Mutations in a minibinder against a secreted Actinomycetes protein

Target, a secreted protein from Actinomycetes (possibly a single domain of it): MRVGITGHSNLVPDCVDAVREAIRAALEAEAAGGSSLVGVTCLAPGADQLFARAVLDLGGRVEAVLPAMDYRDKLKPERRAEYDELLAKADVVSMLPNEVSGRHAYVMANERMLASVELLIAVWDGNPPDGRGGTADVVDTARASGVPVVVVWPEEARRKS

Starting binder: MTLMQKLQKYMSTFKGKNALKTLEENKKSIKDSKYFSPKQKEALLKVNAKAMDEARKQPDFTVADLQEAYKKIFKEVKKQ

Modelled complex:
């Protein structure tokens, strides 16, 4: 089963463990584990990386969609090690034809992901879309495309203000 | 070989197998883009076609090779 991810990147550190377990529980409930599980992700810090780790822990495979050539360069230096580790473990890597990161690159990447998945996990507080290509906008696109969405927002979940 | 060397070799080999598929999907994304102008689409599609030809000739064509091809192409387009 091919599963995508979208989610807030600004989670409060205290809730990371609860969010990680909620992602794992959603994957176990909605998808068979093991080699038949494929997680499709851009490997962004926050929800994406928690999802990728959960997929690997369940014995699944990760497919990475890289939105732009400068994507790694836009990560803070301290965030690059986890990105590099997860990327090295990906079975498939797709490099999109964008020179620089930005809304257009993230929209293209999300469209690529949504075209290839049967289910979207959304680490999402439920707030309406703001038109900037955030989590709510990805959820809207998935639903409009007929891709089911499983919302993950445990009671402990909080965003940084 | 170290664990890191084994992982890097595996990643490079697998990424090479997916270059043509990635380039075919990129072709669709370029055509469907609401961001790129018609002139930009024409340039990107020509470059994408060249990269597809290279990937067919080189079974070990990697994502790193694709990144370098795209960087070179974007530099050339900016000069025009």
């Amino acid at each position: 089963m091919r599963v995508g991810i979208t989610g807030h990147s600004n989670l409060v550190p205290d809730c990371v463990d609860a969010v990680r377990e909620a992602i794992r529980a959603a994957l176990e409930a909605e998808a068979a584990g093991g080699s038949s599980l494929v997680g499709v992700t851009c490997l962004a810090p926050g929800a994406d990386q928690l999802f990728a780790r959960a997929v690997l822990d369940l014995g699944g495979r990760v497919e990475a969609v890289l939105p732009a050539m400068d994507y790694r360069d836009k990560l803070k230096p301290e965030r690059r090690a986890e990105y590099d580790e997860l990327l090295a473990k990906a079975d498939v890597v797709s490099m999109l034809p964008n020179e620089v990161s930005g809304r257009h690159a993230y929209v293209m990447a999300n469209e690529r992901m949504l075209a290839s998945v049967e289910l979207l996990i959304a680490v999402w507080d439920g707030n309406p879309p703001d038109g900037r290509g955030g989590t709510a906008d990805v959820v809207d696109t998935a639903r409009a495309s007929g891709v089911p969405v499983v919302v993950v927002w445990p009671e402990e979940a909080r965003r940084k203000s | 070989m170290t664990l890191m060397q084994k992982l890097q070799k595996y990643m490079s080999t697998f990424k090479g197998k997916n270059a043509l598929k990635t380039l075919e999907e990129n072709k669709k994304s370029i055509k469907d883009s609401k961001y790129f102008s018609p002139k930009q689409k024409e340039a990107l599609l020509k470059v994408n076609a060249k990269a597809m030809d290279e990937a067919r000739k080189q079974p070990d064509f990697t994502v790193a090779d694709l990144q370098e091809a795209y960087k070179k192409i974007f530099k050339e387009v900016k000069k025009q």

All structures and outcomes below reflect a model's prediction of the interface, and none was measured in a laboratory.

Step 1. Mutating the starting binder from E to S at position 25 and I to L at position 30 (helix 2), and F to L at loop position 36, made it rank far worse. E25 had formed a salt bridge with target R112, I30 had rested on target P97, and F36 had grazed target P97, N98 and M108. Serine gave up both charge and reach, while the leucines reshaped nonpolar contacts. The variant could not be placed reliably, so the cause was unclear, and the starting design remained the incumbent.

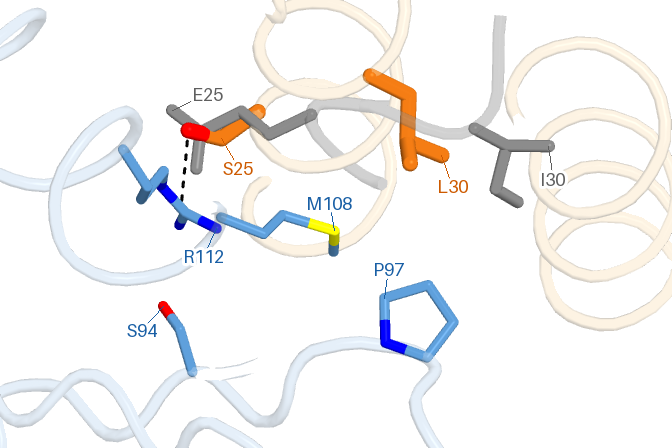
E to S at position 25 and I to L at position 30 near target S94, P97, M108 and R112, with old side chains gray, new ones orange and target residues blue. Here and below, any dashes link polar atoms that lie close in one sampled model; only those that persist from model to model count as bonds in the text.

Step 2. With F to L at position 74 and K to I at position 78, both in helix 4, the binder was predicted to bind more weakly. The F74 ring had covered target M69, P97, N98 and E99, and K78 had paired with the charge of target E99. The new binding mode was uncertain, but losing the broad ring, the salt bridge or both could have been responsible. Neither mutation was kept.

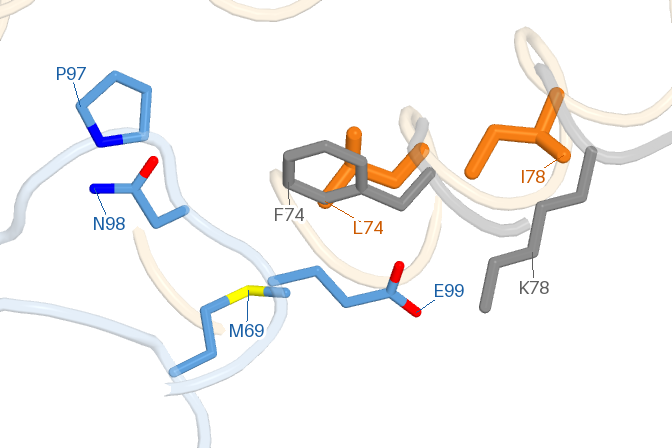
F to L at position 74 and K to I at position 78, overlaid on the earlier pose beside target M69, P97, N98 and E99.

Step 3. The combination of T to S at loop position 2, E to L at position 25 and V to A at position 47 (helix 3) ranked better and became the incumbent. Positions 2 and 47 made no lasting contact with the target before or after. L25 gave up the salt bridge to target R112 but still lay against that residue and kept the backbone hydrogen bond to it. Leucine may have suited the nonpolar stem of the arginine, although the gain could not be assigned to one mutation.

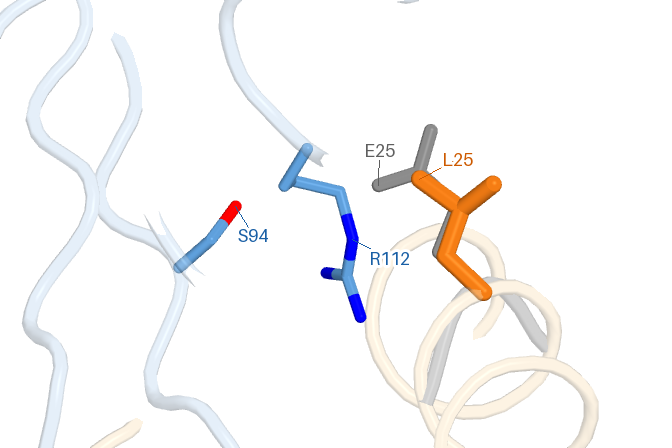
E to L at position 25, with target S94 and R112.

Step 4. Predicted binding was much weaker after L to M at position 7 (helix 1), F to V at position 36 and K to Q at position 78, and all were discarded. L7 had been away from the interface. Valine offered less surface than F36 toward target P97, N98 and M108, and neutral glutamine could not reproduce the salt bridge to target E99. With no dependable model of the complex, these remained possible explanations only.

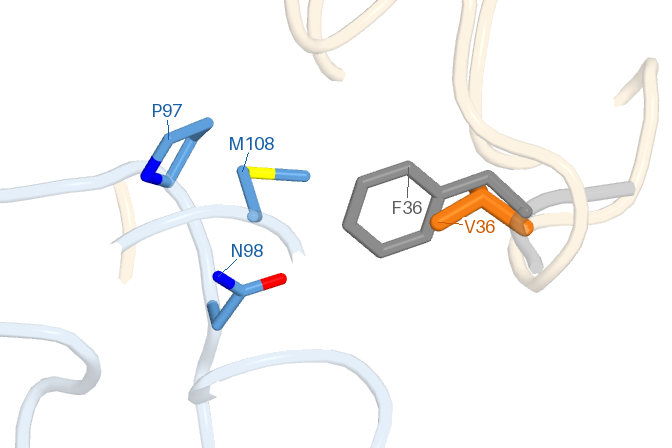
F to V at position 36, overlaid on the earlier pose near target P97, N98 and M108.

Step 5. A variant carrying S to D at position 29 (helix 2), F to Y at position 36 and K to Y at position 78 ranked worse and was dropped. D29 stayed against target M108 and replaced a hydrogen bond to target R112 with a salt bridge. Y36 gained hydrogen bonds to target N98 and the P97 backbone. Y78, however, only brushed target E99. The new polar contacts may not have repaid the lost lysine pairing or the cost of shedding their water.

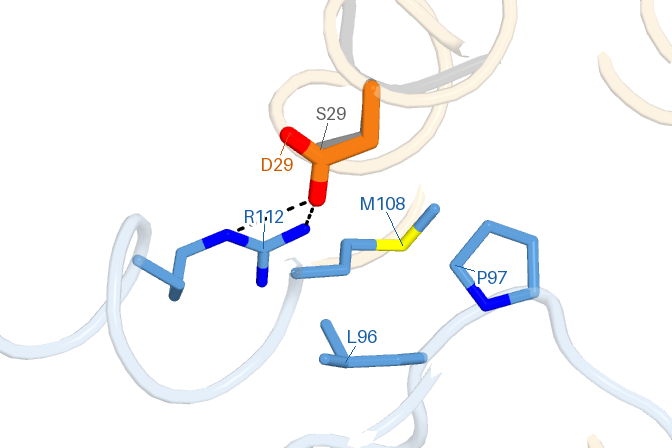
S to D at position 29, with target L96, P97, M108 and R112.

Step 6. T to E at position 22 (helix 2) and F to N at position 74 together ranked far below the incumbent, which stood. T22 had nestled against target S94 and hydrogen-bonded to it, and F74 had lain on target M69 and E99. The new arrangement was unresolved. A long, charged glutamate may have fitted the threonine's place poorly, and small, polar asparagine was an unlikely substitute for a ring beside methionine.

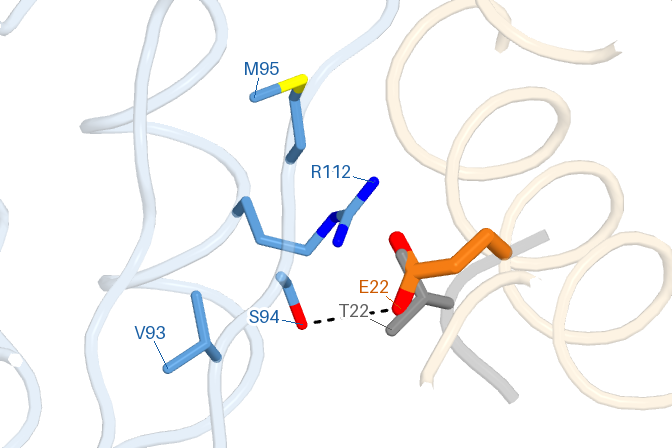
T to E at position 22, with target V93, S94, M95 and R112.

Step 7. On its own, N to D at position 26 (helix 2) was predicted to bind far more weakly and was rejected. N26 had sat against target P97 while hydrogen-bonding to target R112 and the M95 backbone. Aspartate has nearly the same shape but lacks the amide's hydrogen-bond donor, and it would put a negative charge beside that backbone. Although the variant had no reliable placement, the result suggested that the neutral amide mattered more than a possible charge pair with the arginine.

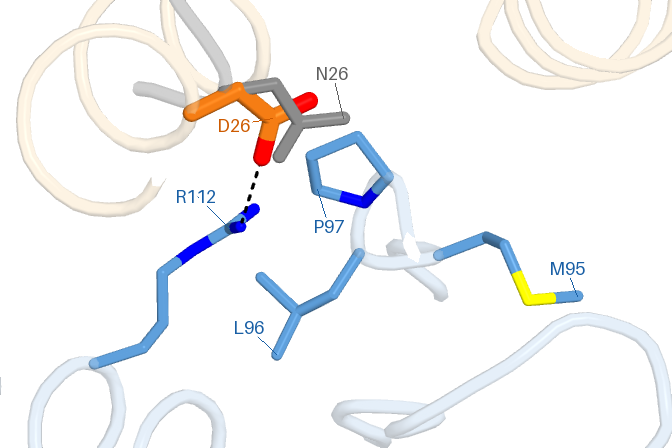
N to D at position 26, with target M95, L96, P97 and R112.

Step 8. The ranking was much worse with L to F at position 3 (helix 1), Q to L at position 67 and Y to S at position 70 (both helix 4), so none was retained. L3 had only skimmed target R72 and D84, whereas Q67 had leaned on target M95 and Y70 on target P97. Removing the tyrosine ring plausibly left a gap over the proline, but the model could not settle on a complex, and the mutations were not tested separately.

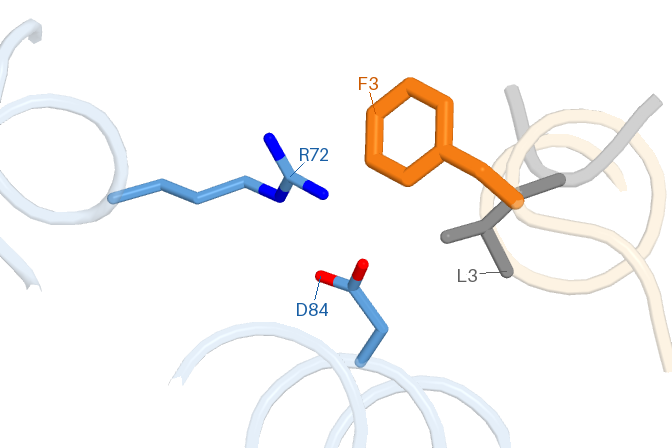
L to F at position 3, overlaid on the earlier pose near target R72 and D84.

Step 9. A to L at position 19 (helix 2) left the ranking about the same. Neither side chain engaged the target consistently, so the extra nonpolar bulk had no evident partner there. The incumbent kept its alanine.

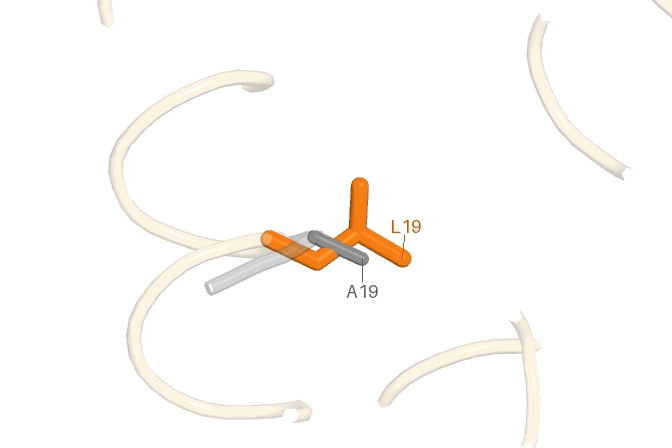
A to L at position 19, with no target residue close enough to draw.

Step 10. The pair I to T at position 30 and F to Y at position 74 ranked roughly level with the incumbent and was not adopted. The smaller, more polar T30 drew back from target P97, while binder F36 settled against that proline. Y74 kept the contacts with target M69 and E99, reached N98 and hydrogen-bonded to the P97 backbone. Gains and losses may have cancelled, and a different aromatic ring at position 74 appeared tolerable.

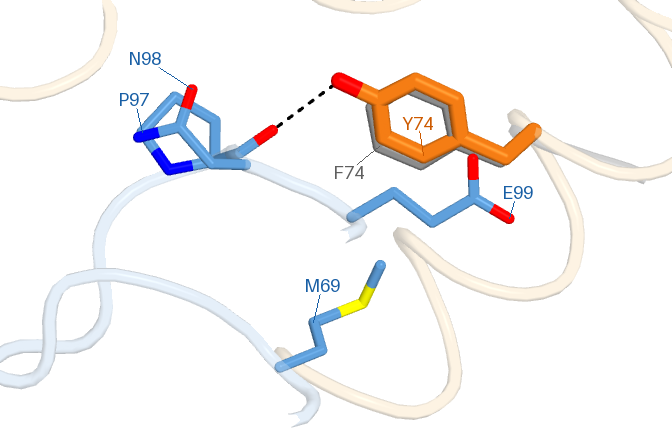
F to Y at position 74, with target M69, P97, N98 and E99.

Step 11. Weaker binding was predicted for Y to E at position 35 with F to H at position 36, and the incumbent stayed. In this loop, E35 still touched target H104, as the tyrosine had. H36 remained marginally near target N98 and M108 but lost the slight contact with P97. The contacts changed little, so a cost from making the loop more polar was only a tentative explanation.

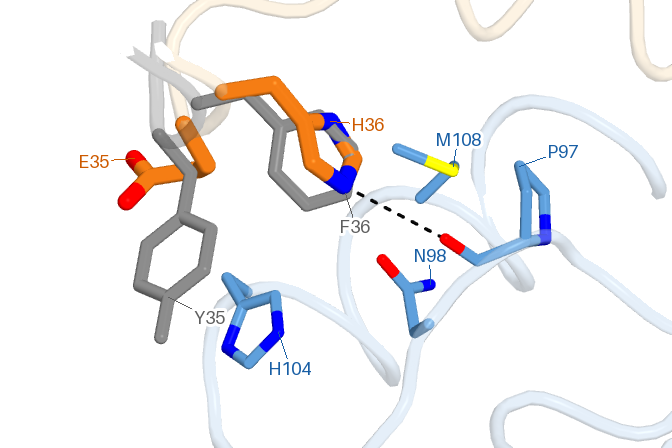
Y to E at position 35 and F to H at position 36, with target P97, N98, H104 and M108.

Step 12. Combining N to D at position 18 (helix 2), N to D at position 26 and Y to F at position 35 ranked far worse, and the set was abandoned. N18 had been at the fringe of target V92, and Y35 had rested on target H104. No trustworthy complex emerged. Since D26 alone had caused a large drop in step 7, disturbing its bonds to target M95 and R112 could have sufficed, leaving the other mutations unjudged.

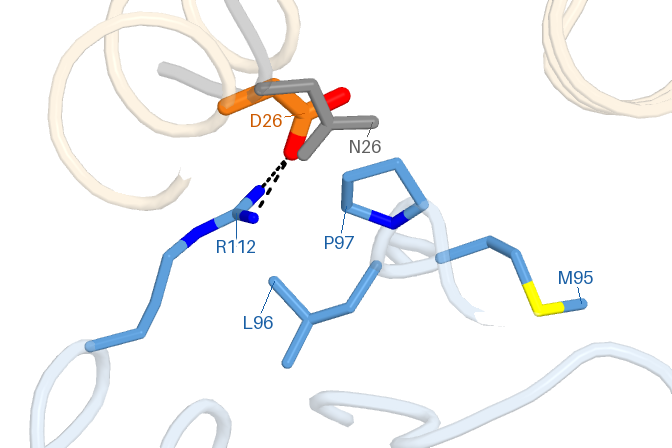
N to D at position 26, shown beside target M95, L96, P97 and R112.

Step 13. With Q to N at loop position 58 and V to L at position 77 (helix 4), the binder was predicted to bind more tightly, and both mutations entered the incumbent. Neither position held a stable target contact in either design, so the contacts did not explain the gain. Leucine favors helices more than valine does and might have steadied the segment bearing binder F74 and K78.

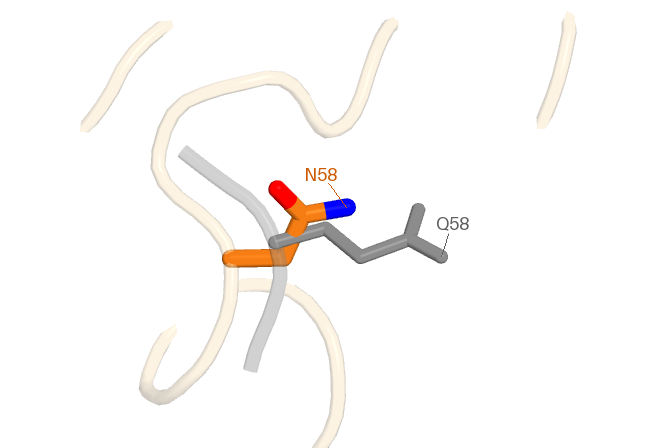
Q to N at position 58, with no target residue within drawing range.

Step 14. S to N at position 12 (helix 1), N to Y at position 26 and F to I at position 36 gave a far worse ranking and were not carried forward. S12 had been clear of the target, and F36 had lightly touched target P97, N98 and M108. Bulky tyrosine was unlikely to reproduce the hydrogen bonds of N26 to target M95 and R112. That inference agreed with step 7, though the binding mode was uncertain and the other mutations could have contributed.

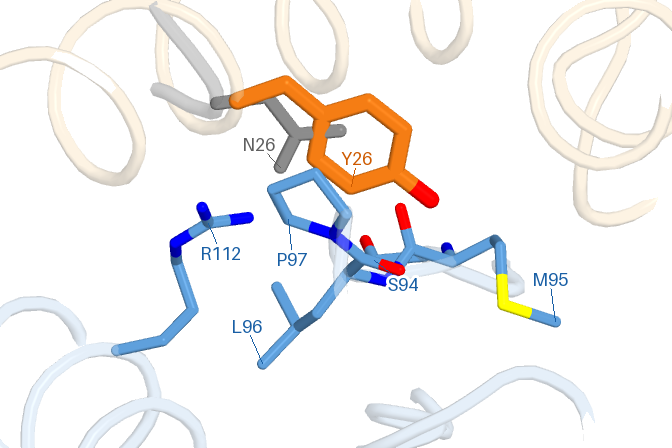
N to Y at position 26, overlaid on the earlier pose among target S94, M95, L96, P97 and R112.

Step 15. A to L at position 19, now on the incumbent carrying N58 and L77, ranked better and was kept. L19 again made no persistent target contact. Elsewhere, binder F36 came to rest on target P97, and binder V63 loosened from target M95. Any effect was probably indirect, and the contrast with step 9 could have reflected either the changed background or variation between predictions.

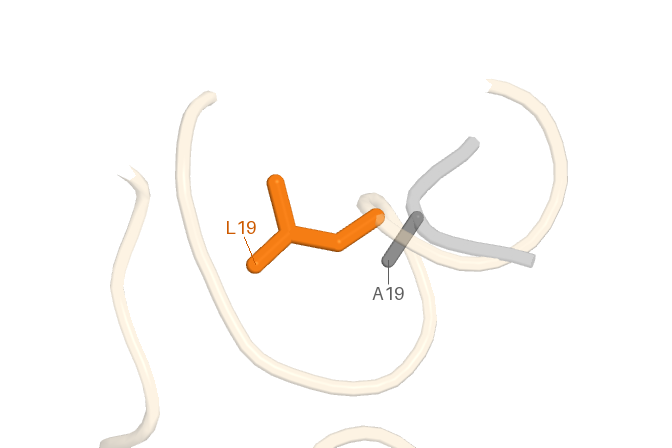
A to L at position 19, with no target residue near enough to appear.

Step 16. Tighter binding was predicted for K to R at position 9 (helix 1), L to P at position 44 (helix 3) and V to R at position 63 (helix 4), which were all accepted. R9 lost the lysine's contact with target A88. P44 fitted against target P97 and M108, where leucine had only grazed P97. R63 lay along target V93, which valine had scarcely reached. Binder N26 gained contact with target L96, and binder S29 shifted from target M108 to lie against R112 and bond to its backbone. Hydrogen bonds from binder T22 to target S94 and binder L25 to target R112 disappeared. Closer nonpolar contact may have outweighed these losses, but no mutation was isolated.

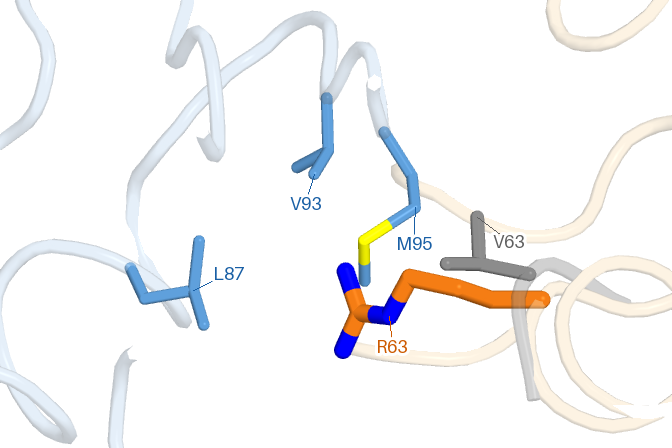
V to R at position 63, with target L87, V93 and M95.

The design from step 16 was the best overall and ranked far better than the start, with a confidently predicted interface. It carried the mutations from steps 3, 13, 15 and 16.

Final binder: MSLMQKLQRYMSTFKGKNLLKTLELNKKSIKDSKYFSPKQKEAPLKANAKAMDEARKNPDFTRADLQEAYKKIFKELKKQ

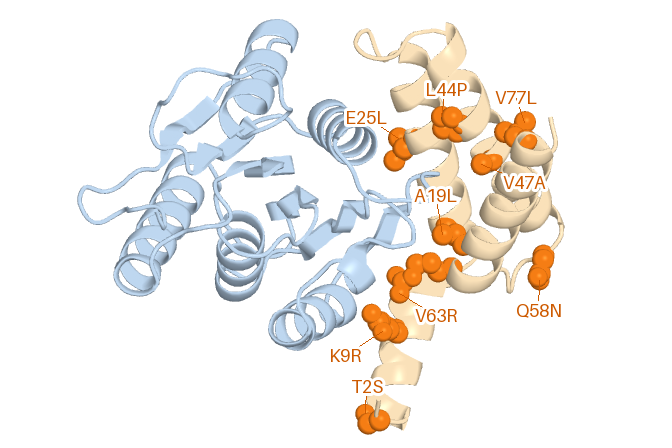
The final complex, with the target pale blue, the binder pale orange and side chains that differ from the start as orange spheres.

The predictions favored a binder that covered the target stretch from V93 to E99 and the neighboring helix bearing M108 and R112. The clearest preference was for asparagine at binder position 26, a small, neutral amide bonded to target R112 and the M95 backbone. Around it, the best design placed small hydroxyl side chains at positions 22 and 29, leucine at 25 against target R112, and nonpolar I30 and P44 on target P97 and M108.

In helix 4, the predictions favored aromatic rings at positions 70 and 74, over target M69 and P97, and a positive charge at 78 facing target E99. Binder L66 and Q67 covered target M95, and the long R63 reached target V93. In the loop, aromatic Y35 and F36 lay along the target helix from R103 to M108. Support for these preferences came from combined mutations and the final model, so it was less direct than for position 26.

The changes to avoid, according to the predictions, were aspartate or a bulky ring at position 26, removal of the rings at 36, 70 or 74, and loss of the charge at 78, though only the aspartate was tested alone. A salt bridge to target R112 was neither necessary nor sufficient for a better ranking.